# Nanobody substitutions against the Amycolatopsis acyl carrier protein

The target is the acyl carrier protein from Amycolatopsis, possibly a single domain of a longer protein.

Target sequence: MPSSHPAPAAEEIFDLLTEIGLDAETLAEADSSTRLRADLALSSVETTDLQLELTARFGLAVNLWDTEDYTLGQLAELAGAAVSR

Starting nanobody, numbered straight along the chain: QVQLQESGGGLVQAGGSLRLSCAASGYTGIFDAMGWYRQAPGKEREFVAAISVRGFTAYADSVKGRFTISRDNAKNTVYLQMNSLKPEDTAVYYCAAPSEELGGKEYWGQGTQVTVSS

Backbone model:
Amino acid sequence: MPSSHPAPAAEEIFDLLTEIGLDAETLAEADSSTRLRADLALSSVETTDLQLELTARFGLAVNLWDTEDYTLGQLAELAGAAVSR
Amino acid sequence: QVQLQESGGGLVQAGGSLRLSCAASGYTGIFDAMGWYRQAPGKEREFVAAISVRGFTAYADSVKGRFTISRDNAKNTVYLQMNSLKPEDTAVYYCAAPSEELGGKEYWGQGTQVTVSS
């Protein structure tokens, strides 16, 4: 069941990207190393929408306008940080 | 210079309602997002709500179902409708907008006091 897909938090990141408007072709080529700015080239509006959705769904206080270009894997790790043990 | 100015704070009885406004000046575009934070005496500032230009919203768990954020893009203004107010909602409420440039700074208002009496 999860054998061909990333962890549940990573799957939710892909869902968020779909909701903010990224197309299926772009997402089909994305993986945990894909960078938000360098690879996905998110617009200002898309970056802001993603930041809000990360707060809404995961309670994250990540600043996507930081100089760091976050990867999808990094976002999934942050989203999964509530892991017990 | 960009400035954010809150209004609408005041004293209200528990169970009551208030509507906060925050208007931006010195910014000719439309902010990609605007939001609200609050700080009670002796506590750290906490997130309350935010809304993006496309209408995505986020709320702190403590206010979900009671507070509603909205915006008027033509006026570059964000609103916070606060219903079913409780004494623990007492705080200074700050309007904020995130940077829209890499490495840039957030914008913050001066704050407006909300006091909820029992």

All structures and binding outcomes on this page were computed, not measured.

## 1. F56K

The first round replaced F56, in the nanobody's CDR2, with lysine. In the starting design this phenylalanine lay against target residues D49 and E53, both acidic.

Our model estimated that F56K diminished binding, so the starting design remained the running best. The variant could not be placed on the target with any confidence, so K56 has no contacts to report. A positive charge near two acids might look attractive, but it probably did not make up for the lost aromatic surface.

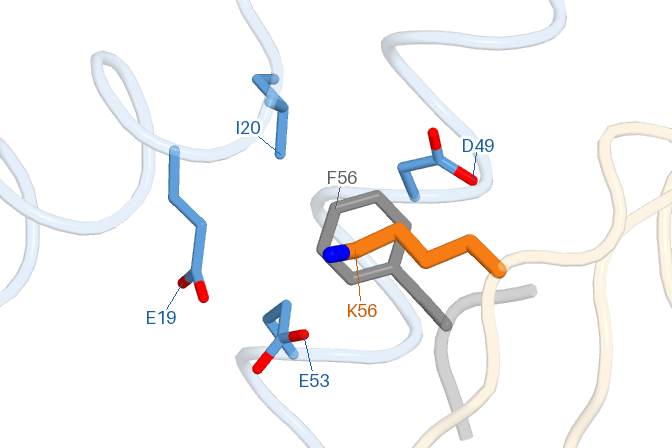
Close-up of F56K, with the old side chain in gray, the new one in orange and target residues E19, I20, D49 and E53 in blue. Only one of the repeated predictions is pictured each time, with dashes for its possible hydrogen bonds; the discussion ignores those that don't recur across predictions.

## 2. E100D

This substitution shortened an acidic side chain in CDR3. E100 sat at the edge of the interface, making only marginal contact with the target's S44 and W65.

The predicted affinity of the E100D variant, set against the running best, came out about even, and the substitution was not carried forward. D100 had the same marginal contacts with S44 and W65. Aspartate keeps the negative charge and loses only a little length, which probably explains why so little changed.

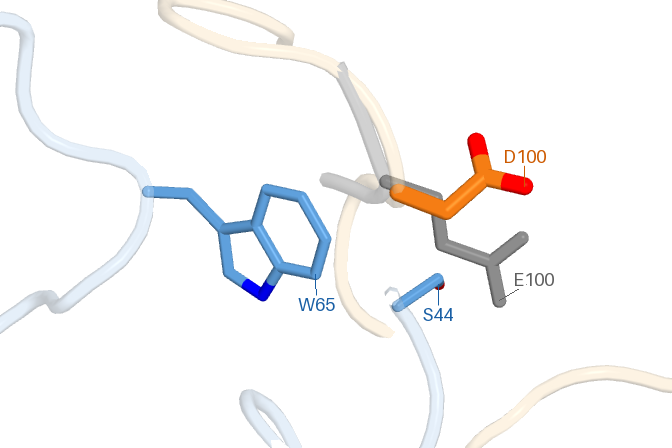
Close-up of E100D, with target residues S44 and W65.

## 3. S99T

Next door in CDR3, S99 became threonine. The serine's backbone, not its side chain, had formed a hydrogen bond with W65 of the target.

The predicted verdict on S99T was improved binding, and the variant became the new running best. Yet T99 showed no lasting contact with the target, and the backbone hydrogen bond was no longer seen. The contacts at this position therefore do not explain the gain.

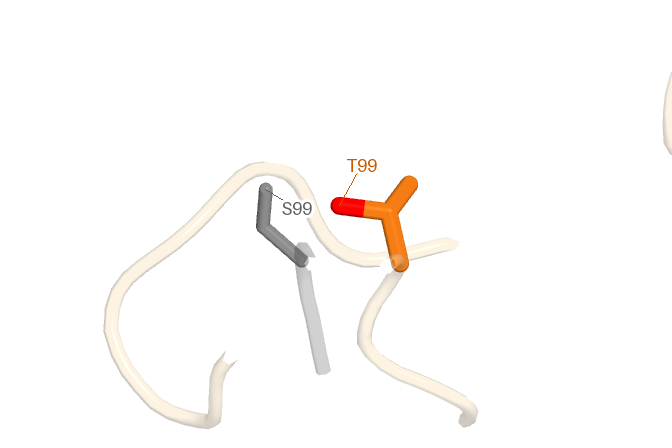
Close-up of S99T, with the old binder laid onto the new pose and no target residue close enough to be drawn.

## 4. F56H

With S99T in place, position 56 was tried again, this time as histidine. In this background F56 touched I20, D49, L52 and E53 of the target, a mix of greasy and acidic neighbors.

According to the structural model, F56H strongly decreased binding to the target, and the running best was kept. No trustworthy placement of the variant emerged. Histidine is also aromatic, but it is smaller and more polar than phenylalanine, and so probably a poorer partner for I20 and L52.

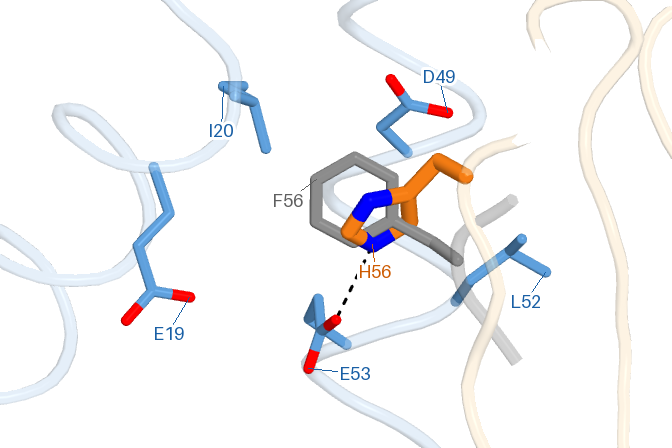
Close-up of F56H, with target residues E19, I20, D49, L52 and E53.

## 5. A58M

A58, at the far end of CDR2, is a small residue that rested against T55 and A56 of the target. This round exchanged it for methionine, which is much longer.

As far as binding the target goes, A58M was predicted to be severely detrimental, and alanine stayed. The model did not settle on a reliable pose. A likely reason is size: the longer side chain may not fit where alanine sat close to the target.

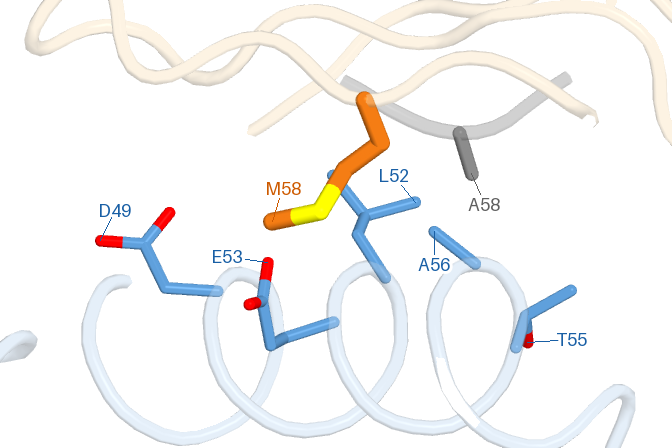
Close-up of A58M, with target residues D49, L52, E53, T55 and A56.

## 6. I51F

I51 is a CDR2 residue that only grazed the target's L52. The substitution put a bulkier, aromatic phenylalanine there.

Our model estimated that I51F greatly diminished binding, and it was dropped. F51 still did no more than graze L52, while the nanobody shifted on the target. The binder's A58 gained contact with L52, but its D32 lost contact with T48. The extra bulk probably disturbed the arrangement without earning a better contact of its own.

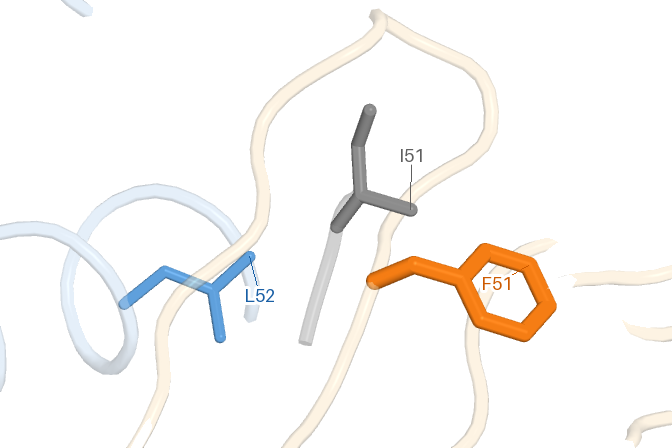
Close-up of I51F, with target residue L52.

## 7. T57G

T57 lies between two CDR2 contact residues, F56 and A58, and had only slight contact with the target's L52, E53 and A56. Here it was cut back to glycine.

The predicted affinity of the T57G variant, set against the running best, came out far behind, and T57 was retained. The model gave no dependable pose. Such slight contacts do not account for so large a loss; glycine's added backbone flexibility may have loosened this stretch, though the contacts cannot show it.

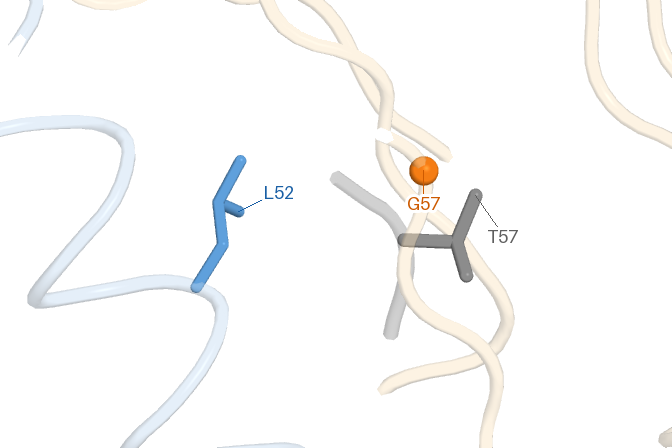
Close-up of T57G, with target residue L52.

## 8. F56I

Position 56 came up once more, now with isoleucine, which is greasy but not aromatic. The phenylalanine it replaced was still touching I20, D49, L52 and E53 of the target.

The predicted verdict on F56I was sharply reduced binding, so F56 stayed in the running best. Again the variant had no pose worth trusting. Isoleucine keeps the greasy character but lacks the broad, flat ring, which suggests that greasiness alone is not enough here.

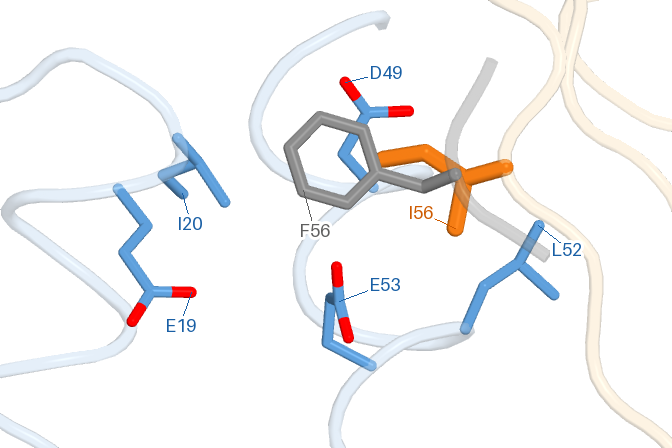
Close-up of F56I, with target residues E19, I20, D49, L52 and E53.

## 9. V53W

V53, in CDR2, rested against V45 of the target, one small greasy side chain against another. This round introduced tryptophan, the largest side chain available.

According to the structural model, V53W markedly decreased binding to the target, and it was not kept. The variant's position on the target remained unclear. Tryptophan can also make greasy contacts, so its size is the likelier problem.

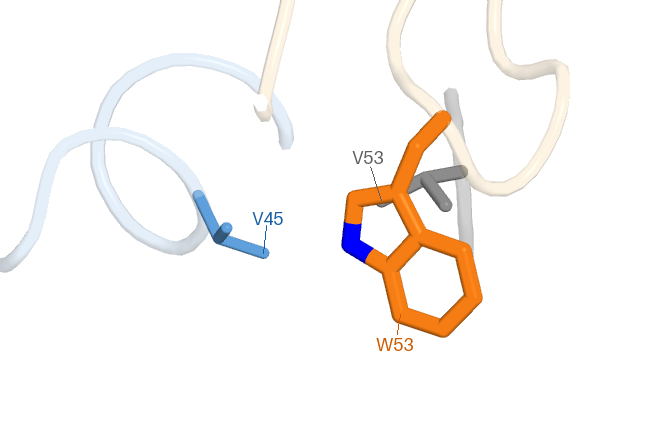
Close-up of V53W, with target residue V45.

## 10. V53N

The same valine, with the same V45 contact, was next replaced by asparagine. This residue is close to valine in size but polar.

As far as binding the target goes, V53N was predicted to be strongly detrimental, and V53 stayed. Once more, no pose could be relied on. Here polarity is the likelier fault, since an amide is a poor match for the greasy side chain of V45.

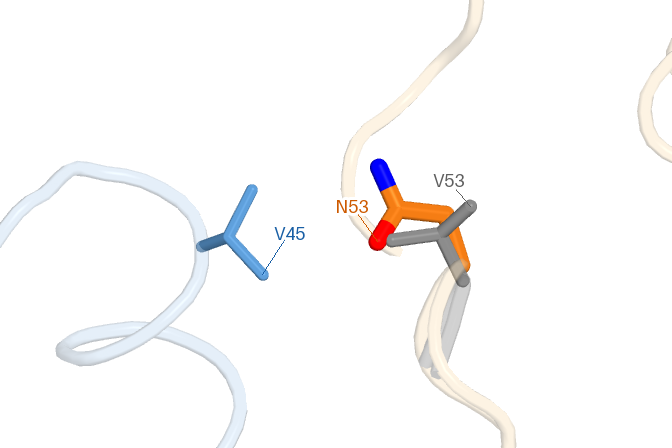
Close-up of V53N, with target residue V45.

## 11. A58I

This substitution returned to A58, the small CDR2 residue resting against the target's T55 and A56, and made it isoleucine, a branched and bulkier side chain.

Our model estimated that A58I diminished binding by a wide margin, leaving the running best unchanged. The variant had no convincing placement. As with methionine, the added bulk is the probable cause.

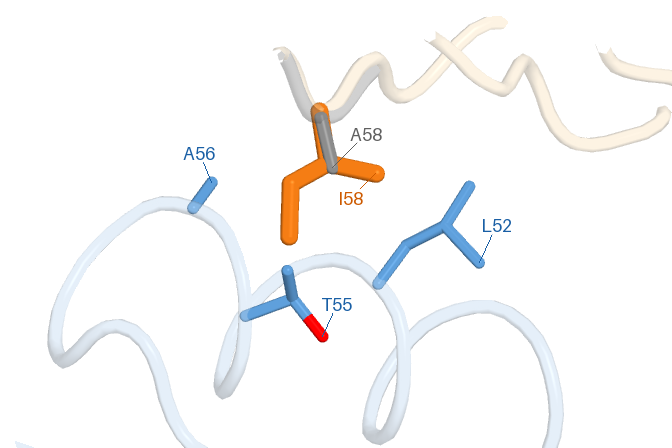
Close-up of A58I, with the variant laid onto the earlier design's pose and target residues L52, T55 and A56.

## 12. A58Y

Tyrosine was then tried in place of A58, bringing both a large ring and a hydroxyl group to the spot facing T55 and A56.

The predicted affinity of the A58Y variant, set against the running best, came out behind, and alanine was kept. This time there was a pose to inspect. Y58 formed a hydrogen bond with the target's D49 and touched D49, L52 and E53, while the binder's F47 gained contact with A56. However, the binder's F56 lost its contacts with D49 and E53. The large newcomer probably displaced a neighbor that was already doing useful work.

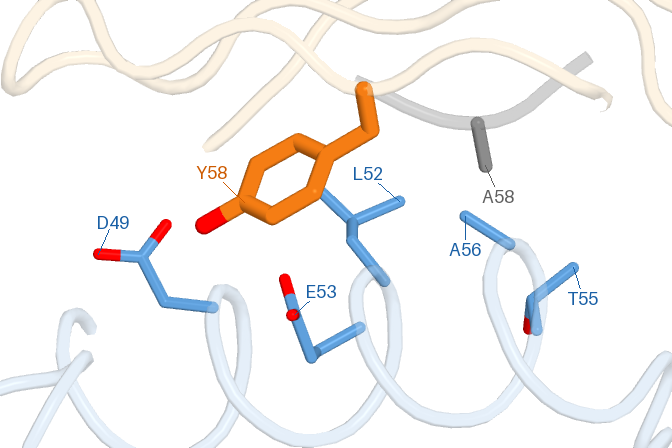
Close-up of A58Y, with target residues D49, L52, E53, T55 and A56.

## 13. D32K

In CDR1, D32 formed a hydrogen bond with S44 of the target and lay against T48. The substitution to lysine reversed its charge and lengthened the side chain.

The predicted verdict on D32K was heavily reduced binding, and D32 was retained. The model offered no firm pose. Losing the acid that bonded to S44 is a plausible reason.

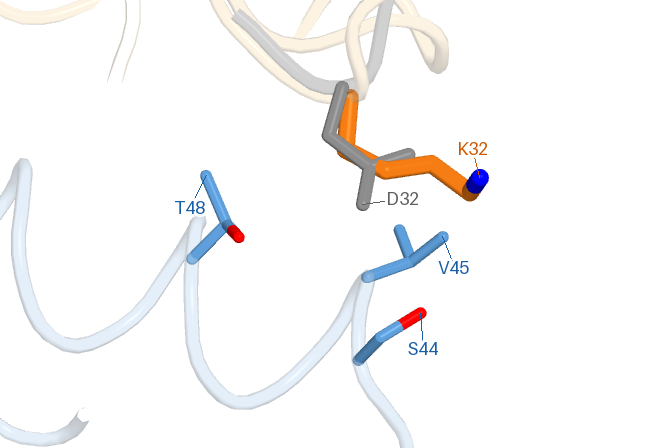
Close-up of D32K, with target residues S44, V45 and T48.

## 14. P98K

P98, at the start of the CDR3 contact region, had no lasting contact with the target. This round put a long, positively charged lysine there.

According to the structural model, P98K increased binding to the target, and it joined S99T in the running best. K98 now lay against the target's W65. Elsewhere, the binder's D32 gained W65 but lost T48, A58 gained L52, and E100 gained S44. The longer side chain probably helped by reaching a tryptophan that proline had left untouched.

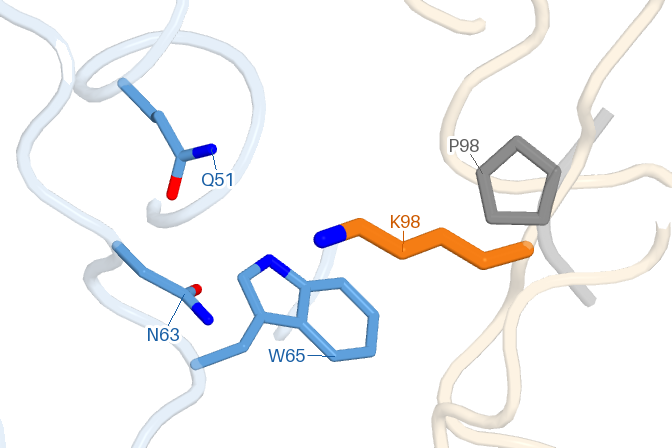
Close-up of P98K, with target residues Q51, N63 and W65.

## 15. R54T

R54, in CDR2, had several partners on the target: a salt bridge with D49, a hydrogen bond to the backbone of I20, and contact with V45. Threonine, short and uncharged, took its place.

As far as binding the target goes, R54T was predicted to be highly detrimental, and the arginine stayed. T54 kept a hydrogen bond with D49, but the other interactions were gone. One hydrogen bond probably could not replace a charged pair and the arginine's longer reach.

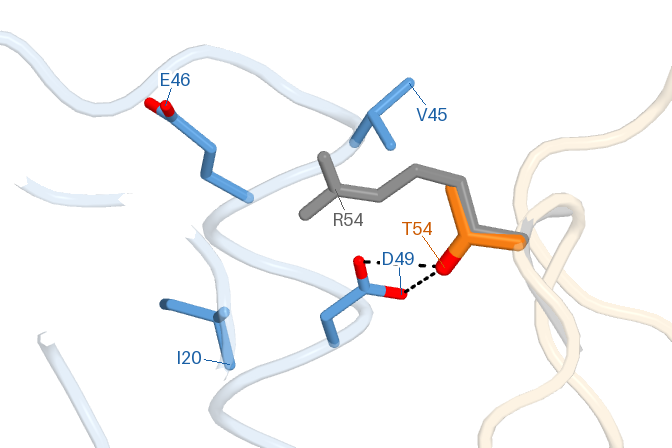
Close-up of R54T, with target residues I20, V45, E46 and D49.

## 16. A33L

A33, in CDR1, came only marginally close to T48 of the target. The substitution to leucine made this side chain larger and greasier.

Our model estimated that A33L boosted binding, and it was added to the running best. L33 lay against T48 and L52 of the target, although the binder's A50 lost its own contact with L52. The larger greasy surface facing L52 is the likely source of the gain.

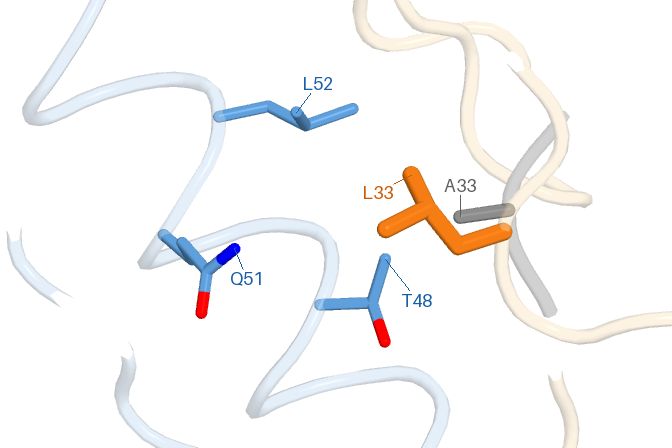
Close-up of A33L, with target residues T48, Q51 and L52.

## Final design

The overall best design carries S99T, P98K and A33L, and is predicted to bind far better than the starting nanobody. Its modelled interface is a confident one.

Final nanobody: QVQLQESGGGLVQAGGSLRLSCAASGYTGIFDLMGWYRQAPGKEREFVAAISVRGFTAYADSVKGRFTISRDNAKNTVYLQMNSLKPEDTAVYYCAAKTEELGGKEYWGQGTQVTVSS

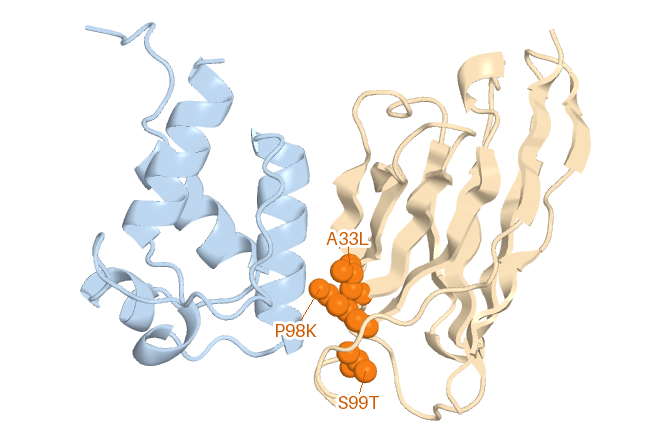
The whole final complex, with the target in pale blue, the binder in pale orange and the side chains that differ from the start as orange spheres.

## What this target wants from a binder

The predictions favor a CDR2 that combines greasy contacts with one well-placed positive charge. Position 56 wants phenylalanine: lysine, histidine and isoleucine all fell short, so neither charge, a smaller polar ring nor greasiness alone was enough beside I20, D49, L52 and E53 of the target. Position 53 wants a modest greasy side chain against V45, neither as large as tryptophan nor as polar as asparagine. Position 54 wants arginine, for D49, V45 and the backbone of I20; threonine was the only alternative tried.

Position 58 is best kept small, since methionine, isoleucine and tyrosine all lost ground, even when tyrosine gained a hydrogen bond. I51 and T57 are best left alone too, though their slight contacts do not explain why.

In CDR1, the predictions favor an acid at position 32, near S44, and leucine at position 33, against T48 and L52. In CDR3, lysine at position 98 can use W65. Threonine at position 99 was also favored, for reasons the contacts leave open, while glutamate and aspartate at position 100 looked interchangeable in the starting design.

The main things to avoid are bulk where the fit is close, polar groups facing V45, and trading an established contact for a single new hydrogen bond.